Reshaping an antibody against a CARD domain-containing protein

A tryptophan, with its broad indole ring, projects from a helix at the site studied here. The target was a CARD domain-containing protein from the fish family Serrasalmidae, and the binder was an antibody Fv. All structures and effects on binding were computed, not measured.

Target sequence: MVSYLISCCLQSKVFAPKNFVDSIRDQLIQRVSLVMPLADVLKSKEMLQKEAYAIIKAEKTPQDKMRALYDALDTEGRAAKAAFYEALKDQNPHLVKELVNGKIMRNWGQDSACYRKQMLK

Starting antibody: VH: QVQLQQSGAEVKKPGSSVKVSCKASGGAFSEYFLSWVRQAPGQGLEWMGGIIAFVDTTNYAQKFQGRVTITADESTSTAYMELSSLRSEDTAVYYCAQNELNFPYMEYWGKGTLVTVSS VL: SYVLTQPPSASGTPGQRVAISCSGSNSNIGMYAVHWYQQLPGAAPKLLIYSFNKRPSGVPDRFSGSNSGTSASLAISRLQSEDEADYYCAATNFRTLRWVFGGGTKVTVL

A model of the two together, with the target as the first chain:
């Protein structure tokens, strides 16, 4: 009962920058090949500590660079994630558009599915 | 709480264009879908199109494709609707409305902008 | 081109129940969320019913929604004079991110 109702209903604030950034972590690990340009923007905005930047730079694969970047973002918090979101939109506009549109379609389709489940009761 | 402030009434001649503005306050502009909905005198509501300012993506109703242009300026939290090649049947109140991207339900509405097209 | 059909008018006396139908032109699986707007005379529309039968804060519980297949209904129980307004159903196509409104129903309180 409770699990069904939770999974059926839409969630608010998914597109707030922090929540969106958190929600796409696995997609970015798989799909972003140039991580250092994103880290460079964060460093220039003083949203990334010197030590964290060095760790990201030292990682050997884009996947591990992105994992290290997310570790730093989780430490820095909301303002850093908002800055990362803007850098990501700027440098990977087609990927961001795809991910945003996919979530909208999923969320609105989930509302319709919740609707149909209510009718079957 | 989101509030939507629209530009003032306009009188236009057939064949001209009109550009209506909608300034949003009280919310994060990038987290909303913004729509334009018109209502001719004594008629119903008609969705014209909208914009996802977050990714600068527009959707238009087929009826208005080619005549309507919807834009947004995130720095001023303002959306614009421009309708070209105006005819007398374009006389209407033009509303802006917003919903959070999570939900398809237009929760916030401007007060409307009357556009009169007189021959 | 999905079409929503509403009766052009409905009426009742104070205290009565009025129901407004909203019929879709077809039934596509999972394509639409039907919701309702109230437009008082001279005012902008406002959201009345969303997500099946949910009411935003400030909407009285005498407003209720119900759905059956591609058809929806808005009911106003204990009709009051301030309920005299136009009522619109709407549907949103979640795959195209487009909206359609019904033609509207003018409710008259006699």
């Amino acid at each position: 009962m409770v699990s069904y109702l939770i999974s059926c209903c839409l969630q608010s604030k998914v597109f707030a920058p922090k929540n969106f950034v958190d929600s796409i972590r696995d997609q970015l690990i798989q799909r972003v090949s140039l991580v250092m340009p994103l880290a460079d923007v964060l460093k220039s905005k003083e949203m990334l500590q010197k030590e964290a930047y060095a760790i990201i730079k030292a990682e050997k694969t884009p996947q591990d660079k992105m994992r290290a970047l997310y570790d730093a973002l989780d430490t820095e918090g909301r303002a850093a994630k908002a800055a990362f979101y803007e850098a990501l939109k700027d440098q990977n506009p087609h990927l961001v558009k795809e991910l945003v549109n996919g979530k909208i379609m999923r969320n609105w389709g989930q509302d319709s599915a919740c609707y149909r489940k209510q009718m079957l009761k | 709480q989101v509030q939507l402030q629209q530009s003032g009434a306009e009188v236009k001649k057939p064949g001209s264009s009109v550009k209506v503005s909608c300034k949003a306050s009280g919310g994060a502009f990038s987290e909303y879908f913004l729509s334009w909905v018109r209502q001719a005198p004594g008629q119903g509501l008609e969705w014209m199109g909208g914009i996802i300012a977050f990714v600068d993506t527009t959707n238009y109703a087929q009826k208005f494709q080619g005549r309507v242009t919807i834009t947004a300026d995130e720095s001023t939290s303002t959306a614009y609707m421009e309708l070209s090649s105006l005819r007398s049947e374009d006389t209407a109140v033009y509303y802006c409305a917003q919903n959070e991207l999570n939900f398809p339900y237009m929760e916030y509405w401007g007060k409307g902008t009357l556009v009169t097209v007189s021959s | 081109s999905y079409v929503l059909t509403q009766p052009p008018s409905a009426s009742g006396t104070p205290g009565q129940r009025v129901a407004i139908s909203c019929s879709g032109s077809n039934s596509n699986i999972g394509m639409y969320a039907v919701h309702w707007y109230q437009q008082l005379p001279g005012a902008a529309p406002k959201l009345l019913i969303y997500s099946f039968n949910k009411r935003p804060s400030g909407v009285p519980d005498r407003f209720s929604g119900s759905n059956s297949g591609t058809s929806a209904s808005l009911a106003i129980s204990r009709l009051q004079s301030e309920d005299e307004a136009d009522y619109y159903c709407a549907a949103t196509n979640f795959r195209t991110l487009r909206w359609v409104f019904g033609g509207g129903t003018k409710v008259t309180v006699l």

Residues are numbered sequentially along each chain, not by an antibody convention. At the start, both CDR3 loops lay against that tryptophan, target Trp108. Heavy-chain CDR-H2 covered the target's Tyr85, Val100 and Ile104, while CDR-H3 also reached its loop from Gln11 to Phe15. The light chain met its Asp111, Ser112 and Tyr115. Each variant was built from the running best, initially this antibody, and compared with it.

The first variant was heavy-chain F103R/light-chain Y32S. Phe103 had rested on target Gln11, and Tyr32 had made a backbone hydrogen bond to target Ser112. In this variant, predicted binding was weaker than in the running best. Ser32 kept the bond, but Arg103 only grazed Gln11. Lost aromatic packing may explain the result, although the changes were not separated.

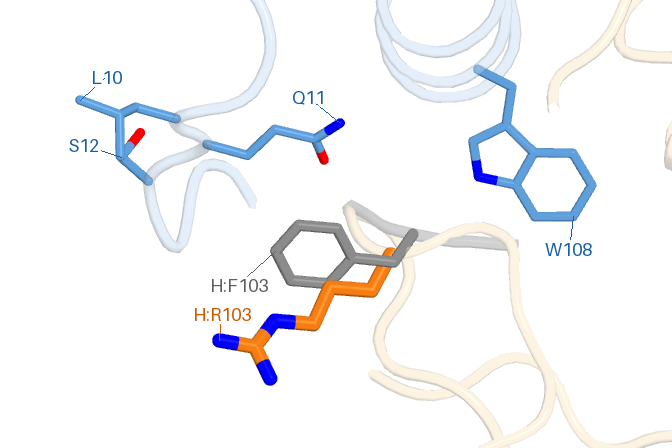
Heavy-chain F103R near target Gln11 and Trp108, with the old side chain gray, the new one orange and target residues blue. Throughout, dashed lines are the polar contacts of just the one model drawn; a bond that most other predictions lack is treated as absent in the text.

Light-chain G30L replaced a CDR-L1 glycine that had scarcely reached target Ser112 and Arg116. Binding was evaluated in the model, and the change neither helped nor hurt appreciably. Leu30 lay against target Tyr115 and Arg116 and made backbone hydrogen bonds to Ser112 and Arg116. These extra contacts brought no clear benefit, and the glycine stayed.

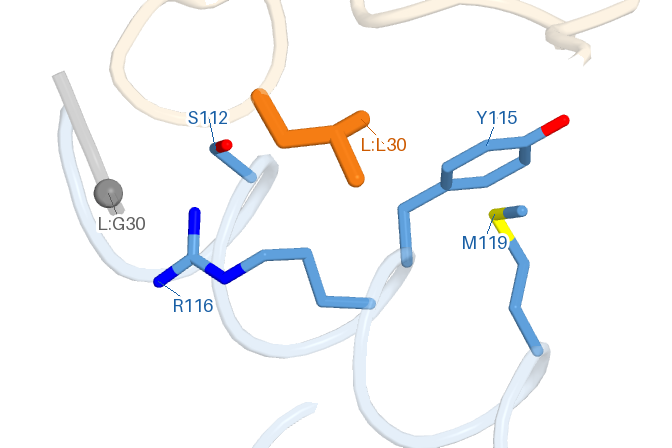
Light-chain G30L near target Ser112, Tyr115 and Arg116, with the old binder laid onto the new pose.

Heavy-chain N102E changed a CDR-H3 asparagine that had leaned on target Phe15. The expected effect on affinity was beneficial, and this became the running best. Glu102 stretched along the target loop from Ser12 to Phe15, hydrogen bonding to the backbone of Lys13, Val14 and Phe15. Loops often leave backbone NH groups exposed, and the longer, negatively charged side chain probably suited them.

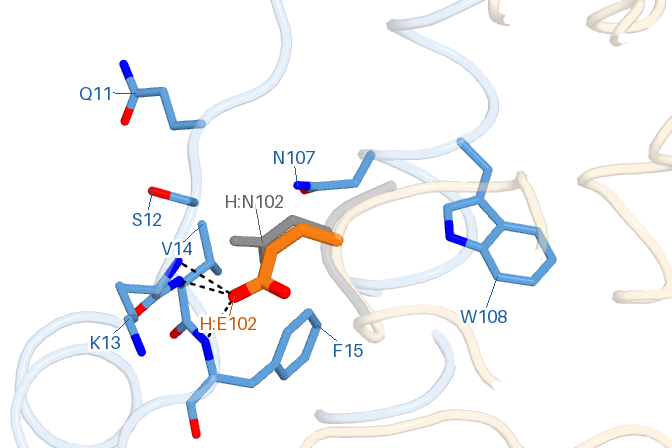
Heavy-chain N102E beside target Ser12, Lys13, Val14 and Phe15.

Next came heavy-chain F54L/light-chain T92N. Phe54 had lain against target Tyr85 and Lys89, with a backbone hydrogen bond to the latter, and Thr92 had touched target Trp108. Our model estimated that the pair greatly diminished binding. Leu54 settled among target Phe20, Tyr85 and Val100, and Asn92 remained on Trp108, but the antibody shifted and heavy-chain Leu101 lost target Phe15. Either the missing ring or the larger polar group beside the tryptophan could have been responsible.

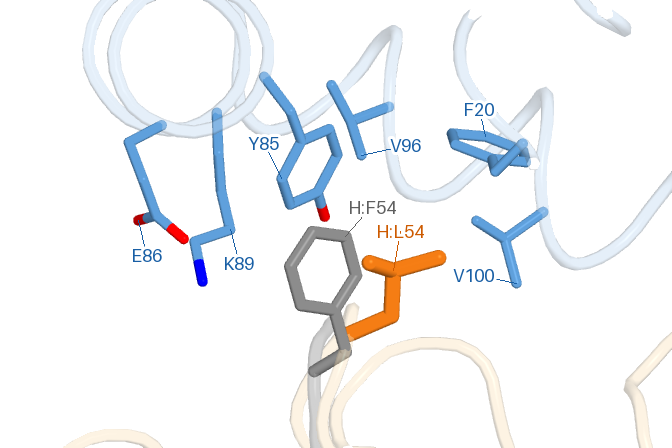
Heavy-chain F54L among target Phe20, Tyr85, Lys89 and Val100.

Heavy-chain V55D/P104V altered a CDR-H2 valine nestled against target Val96, Lys97 and Val100, and a CDR-H3 proline against target Trp108 and Asp111. The predicted annotation was strongly affinity-reducing. No reliable complex emerged, so new contacts could not be read. Burying a charge against valines is costly, and removing proline can loosen a loop, so both changes were suspect.

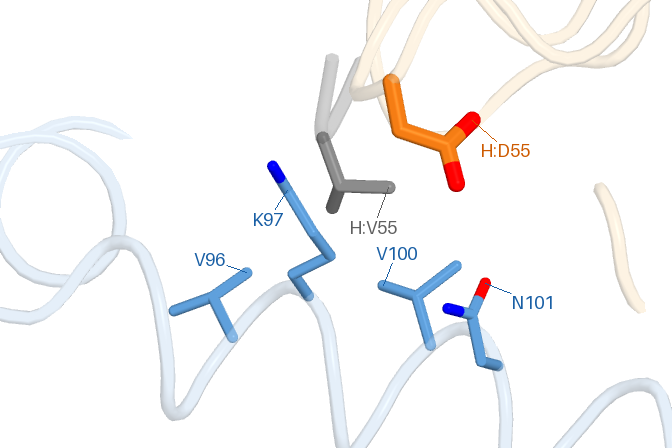
Heavy-chain V55D near target Val96, Lys97 and Val100.

Light-chain F94P replaced a CDR-L3 ring lying over target Trp108 and Gly109. Introduced into the running best, it produced essentially no net change in predicted binding. Pro94 covered the same residues, suggesting that a smaller nonpolar surface sufficed here. The change was not kept.

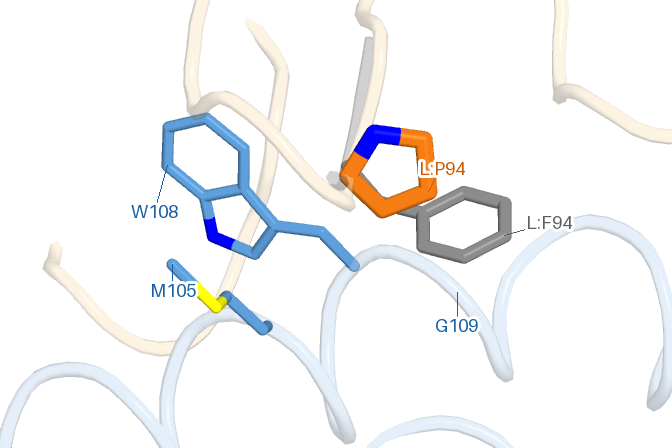
Light-chain F94P beside target Trp108 and Gly109.

In heavy-chain V55Y/light-chain S51D, the valine had again been against target Val96, Lys97 and Val100, while Ser51 in CDR-L2 had hydrogen bonded to target Asp111. Modelled binding was far weaker than in the running best. Tyr55 kept Val100 but moved toward target Tyr85, and Asp51 lost the bond, merely brushing target Tyr115. Heavy-chain Glu102 also lost its bond to target Lys13. Bulk at position 55 and repulsion between the aspartates were both plausible causes.

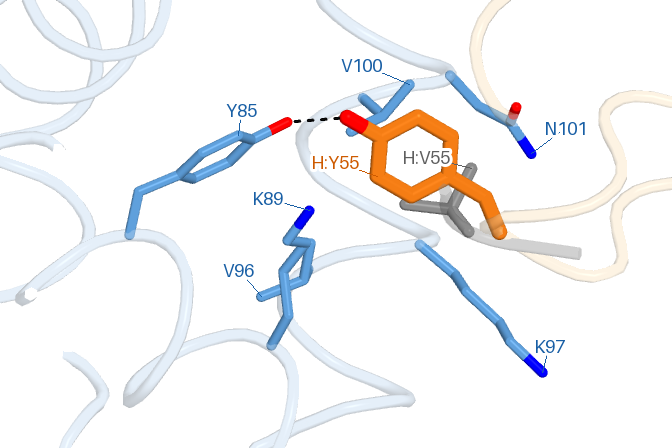
Heavy-chain V55Y near target Tyr85, Val96, Lys97 and Val100.

Light-chain A33S/T92A changed an alanine at the fringe of target Asp111 and Ser112, along with the threonine on target Trp108. On evaluation, the pair helped predicted binding, and both were carried forward. Ser33 hydrogen bonded to Asp111 and the Ser112 backbone, while Ala92 still touched Trp108. The new hydroxyl offers a likely explanation, though a smaller neighbor may also have suited the tryptophan.

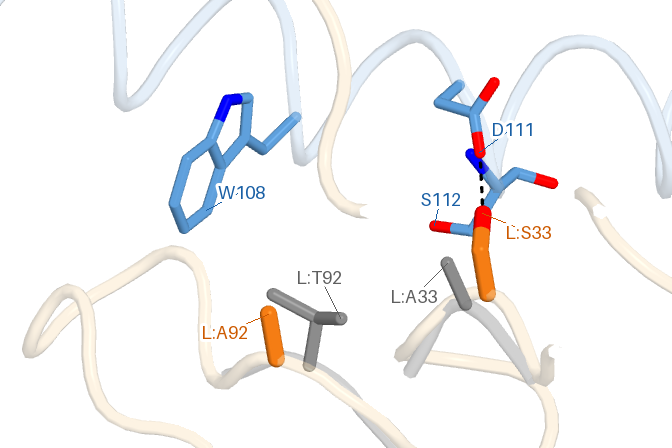
Light-chain A33S/T92A beside target Trp108, Asp111 and Ser112.

Heavy-chain T57D/light-chain Y32D replaced a threonine resting on target Lys97 and a tyrosine that by now hardly met target Ser112. The computed effect on affinity was favorable, and the pair entered the running best. Asp57 stayed against Lys97 and added a hydrogen bond to target Asn101. Asp32 only skimmed target Ser112 and Arg116, but nearby light-chain Ile29 gained a backbone bond to Arg116. Each acid sat near a positive target residue, so either or both may have contributed.

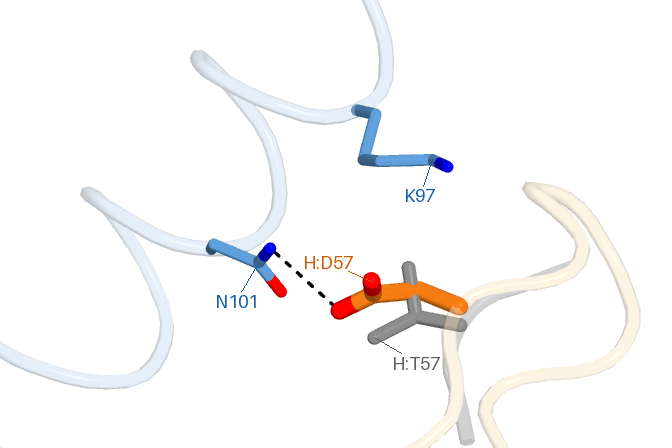
Heavy-chain T57D beside target Lys97 and Asn101.

Heavy-chain P104V/light-chain S33R removed the proline on target Trp108 and Asp111 and the serine bonded to target Asp111 and Ser112. Our model estimated that binding fell sharply, and it could not place the antibody with confidence. Arginine can pair with aspartate, but may have been too long for this spot. The proline's loss could equally have been the cause.

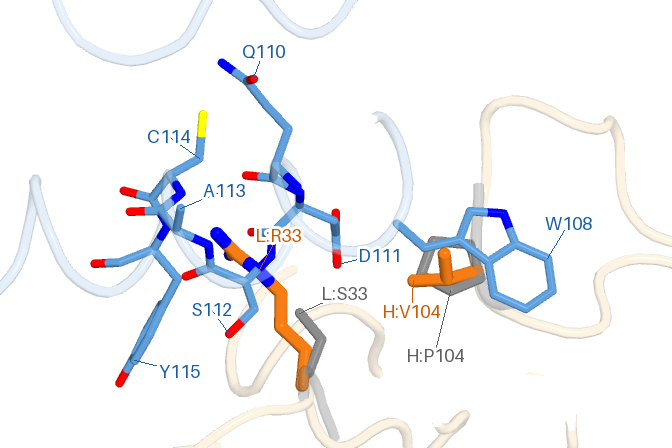
Light-chain S33R/heavy-chain P104V near target Trp108, Asp111 and Ser112, with the variant laid onto the earlier design's pose.

In heavy-chain I52N/light-chain M31K, Ile52 had contacted target Ile104, and Met31 had made a backbone hydrogen bond to target Ser112. The pair was predicted to be roughly affinity-neutral and was not adopted. Lys31 kept the bond, which needs no particular side chain, while Asn52 had only glancing contact with target Val100, Asn101 and Ile104. Heavy-chain Glu31 gained a salt bridge to target Lys13 as Glu102 lost its bond there, so gains and losses may have cancelled.

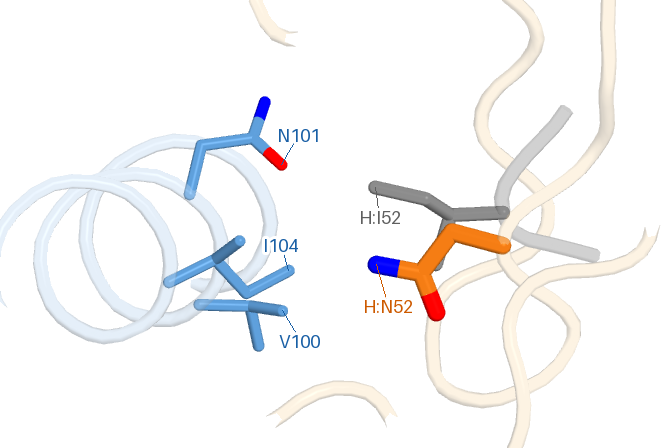
Heavy-chain I52N, from the paired variant, near target Val100, Asn101 and Ile104.

Heavy-chain I52N was then tried alone, again replacing the isoleucine on target Ile104. Introduced into the running best, it left predicted binding about the same and was set aside. The same contacts shifted as before, suggesting that the isoleucine was dispensable and that light-chain M31K had mattered little.

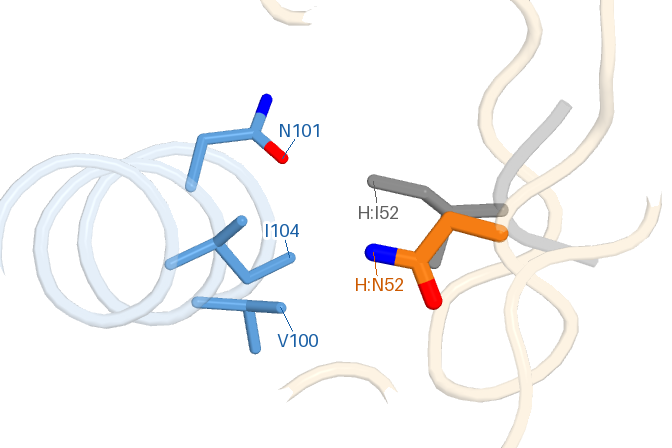
Heavy-chain I52N alone, near target Val100, Asn101 and Ile104.

Heavy-chain P104Y exchanged the proline against target Trp108 and Asp111 for a large aromatic residue. Predicted binding was much weaker than in the running best, with no dependable binding geometry. This isolated the position's importance. Since both variants carrying valine here had also fared badly, proline's compact shape or its restraint of CDR-H3 probably mattered.

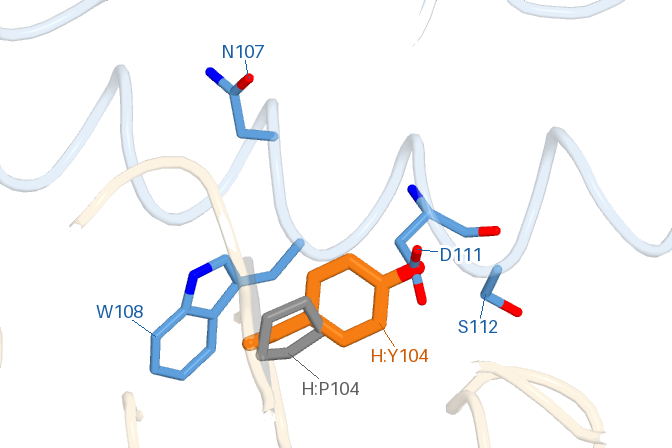
Heavy-chain P104Y near target Trp108 and Asp111, with the variant laid onto the earlier design's pose.

Heavy-chain I52F/light-chain A92Q enlarged the residues touching target Ile104 and Trp108, respectively. In the modelled evaluation, the pair hurt binding severely, leaving the antibody's position uncertain. Crowding at either site was possible. Both variants with an amide at light-chain position 92 did poorly, but each carried another change.

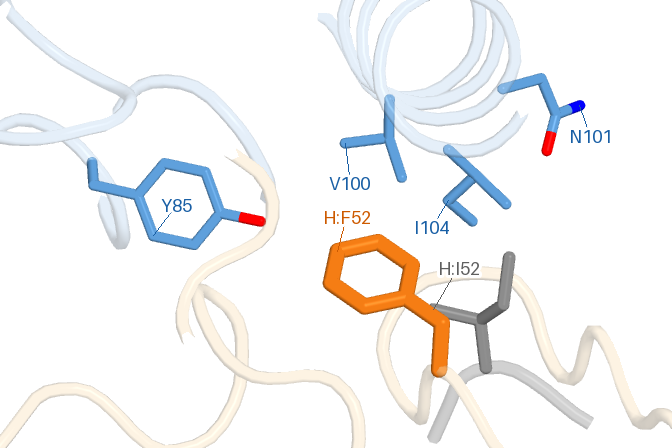
Heavy-chain I52F near target Tyr85, Val100 and Ile104.

Light-chain S51D/L97T changed the serine bonded to target Asp111 and a CDR-L3 leucine spanning target Ile104, Met105 and Trp108. The expected effect on affinity was highly detrimental, and no trustworthy complex was obtained. Threonine would cover less of that hydrophobic patch, while aspartate would again face a like charge. Their shares of the loss remained unknown.

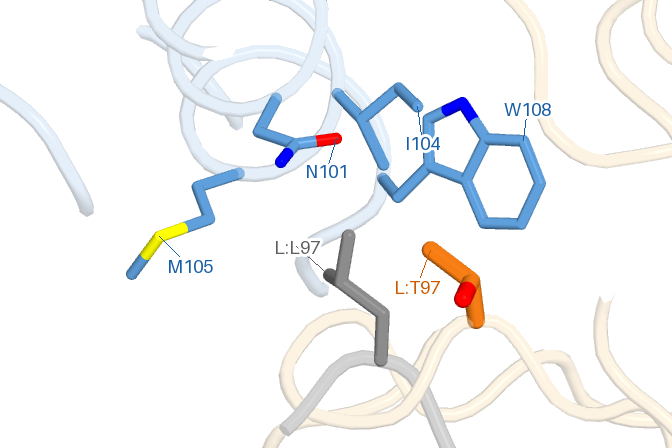
Light-chain L97T near target Ile104, Met105 and Trp108.

Heavy-chain E102R reversed the charge of the glutamate bonded to the backbone of target Lys13, Val14 and Phe15. Our model estimated that it diminished binding. Arg102 turned to target Gln11 and bonded to its backbone instead. Arginine's side chain donates hydrogen bonds, so it probably could not replace glutamate as an acceptor along the loop.

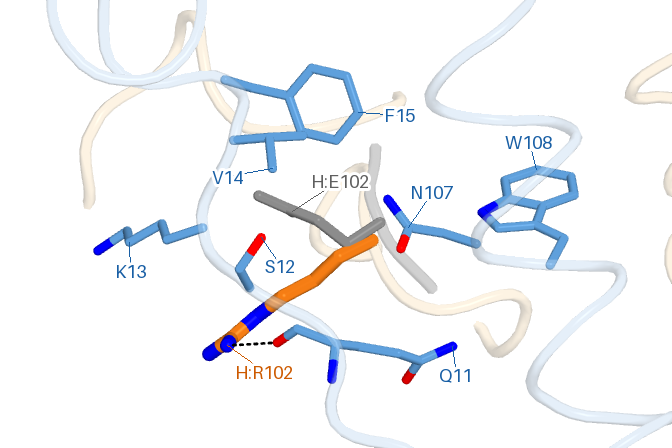
Heavy-chain E102R beside the target loop from Gln11 to Phe15.

The best design overall carried heavy-chain T57D/N102E and light-chain Y32D/A33S/T92A. Its predicted binding was far better than at the start, and its interface was modelled with confidence.

Final antibody: VH: QVQLQQSGAEVKKPGSSVKVSCKASGGAFSEYFLSWVRQAPGQGLEWMGGIIAFVDDTNYAQKFQGRVTITADESTSTAYMELSSLRSEDTAVYYCAQNELEFPYMEYWGKGTLVTVSS VL: SYVLTQPPSASGTPGQRVAISCSGSNSNIGMDSVHWYQQLPGAAPKLLIYSFNKRPSGVPDRFSGSNSGTSASLAISRLQSEDEADYYCAAANFRTLRWVFGGGTKVTVL

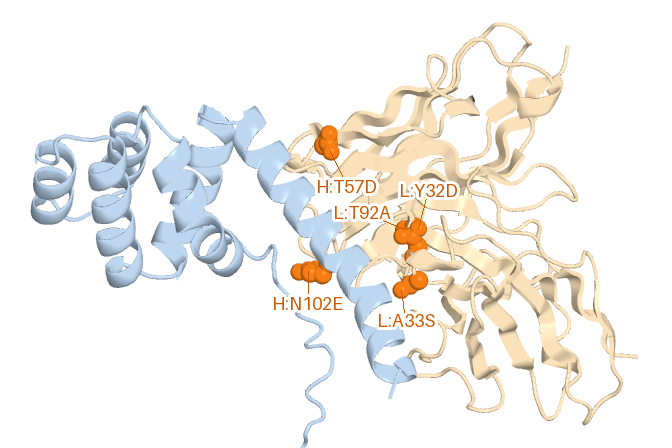
The whole final complex, with the target pale blue, the binder pale orange and side chains that differ from the start as orange spheres.

For this target, the predictions favor compact, nonpolar residues around Trp108, above all heavy-chain Pro104, accompanied by light-chain Ala92 and Leu97. They favor glutamate at heavy-chain position 102 to accept hydrogen bonds from the target's Lys13 to Phe15 backbone. Less certainly, because the evidence came from paired changes, they favor serines at light-chain positions 33 and 51 facing target Asp111, aspartates at heavy-chain 57 and light-chain 32 near target Lys97 and Arg116, and heavy-chain Phe54 and Val55 on the target's Tyr85 to Val100 surface. Light-chain positions 30, 31 and 94 and heavy-chain 52 tolerated some substitutions without predicted gain. The models argue against replacing Pro104 or putting arginine at heavy-chain 102 and, more tentatively, against an acid facing Asp111 or larger polar side chains pressed against Trp108.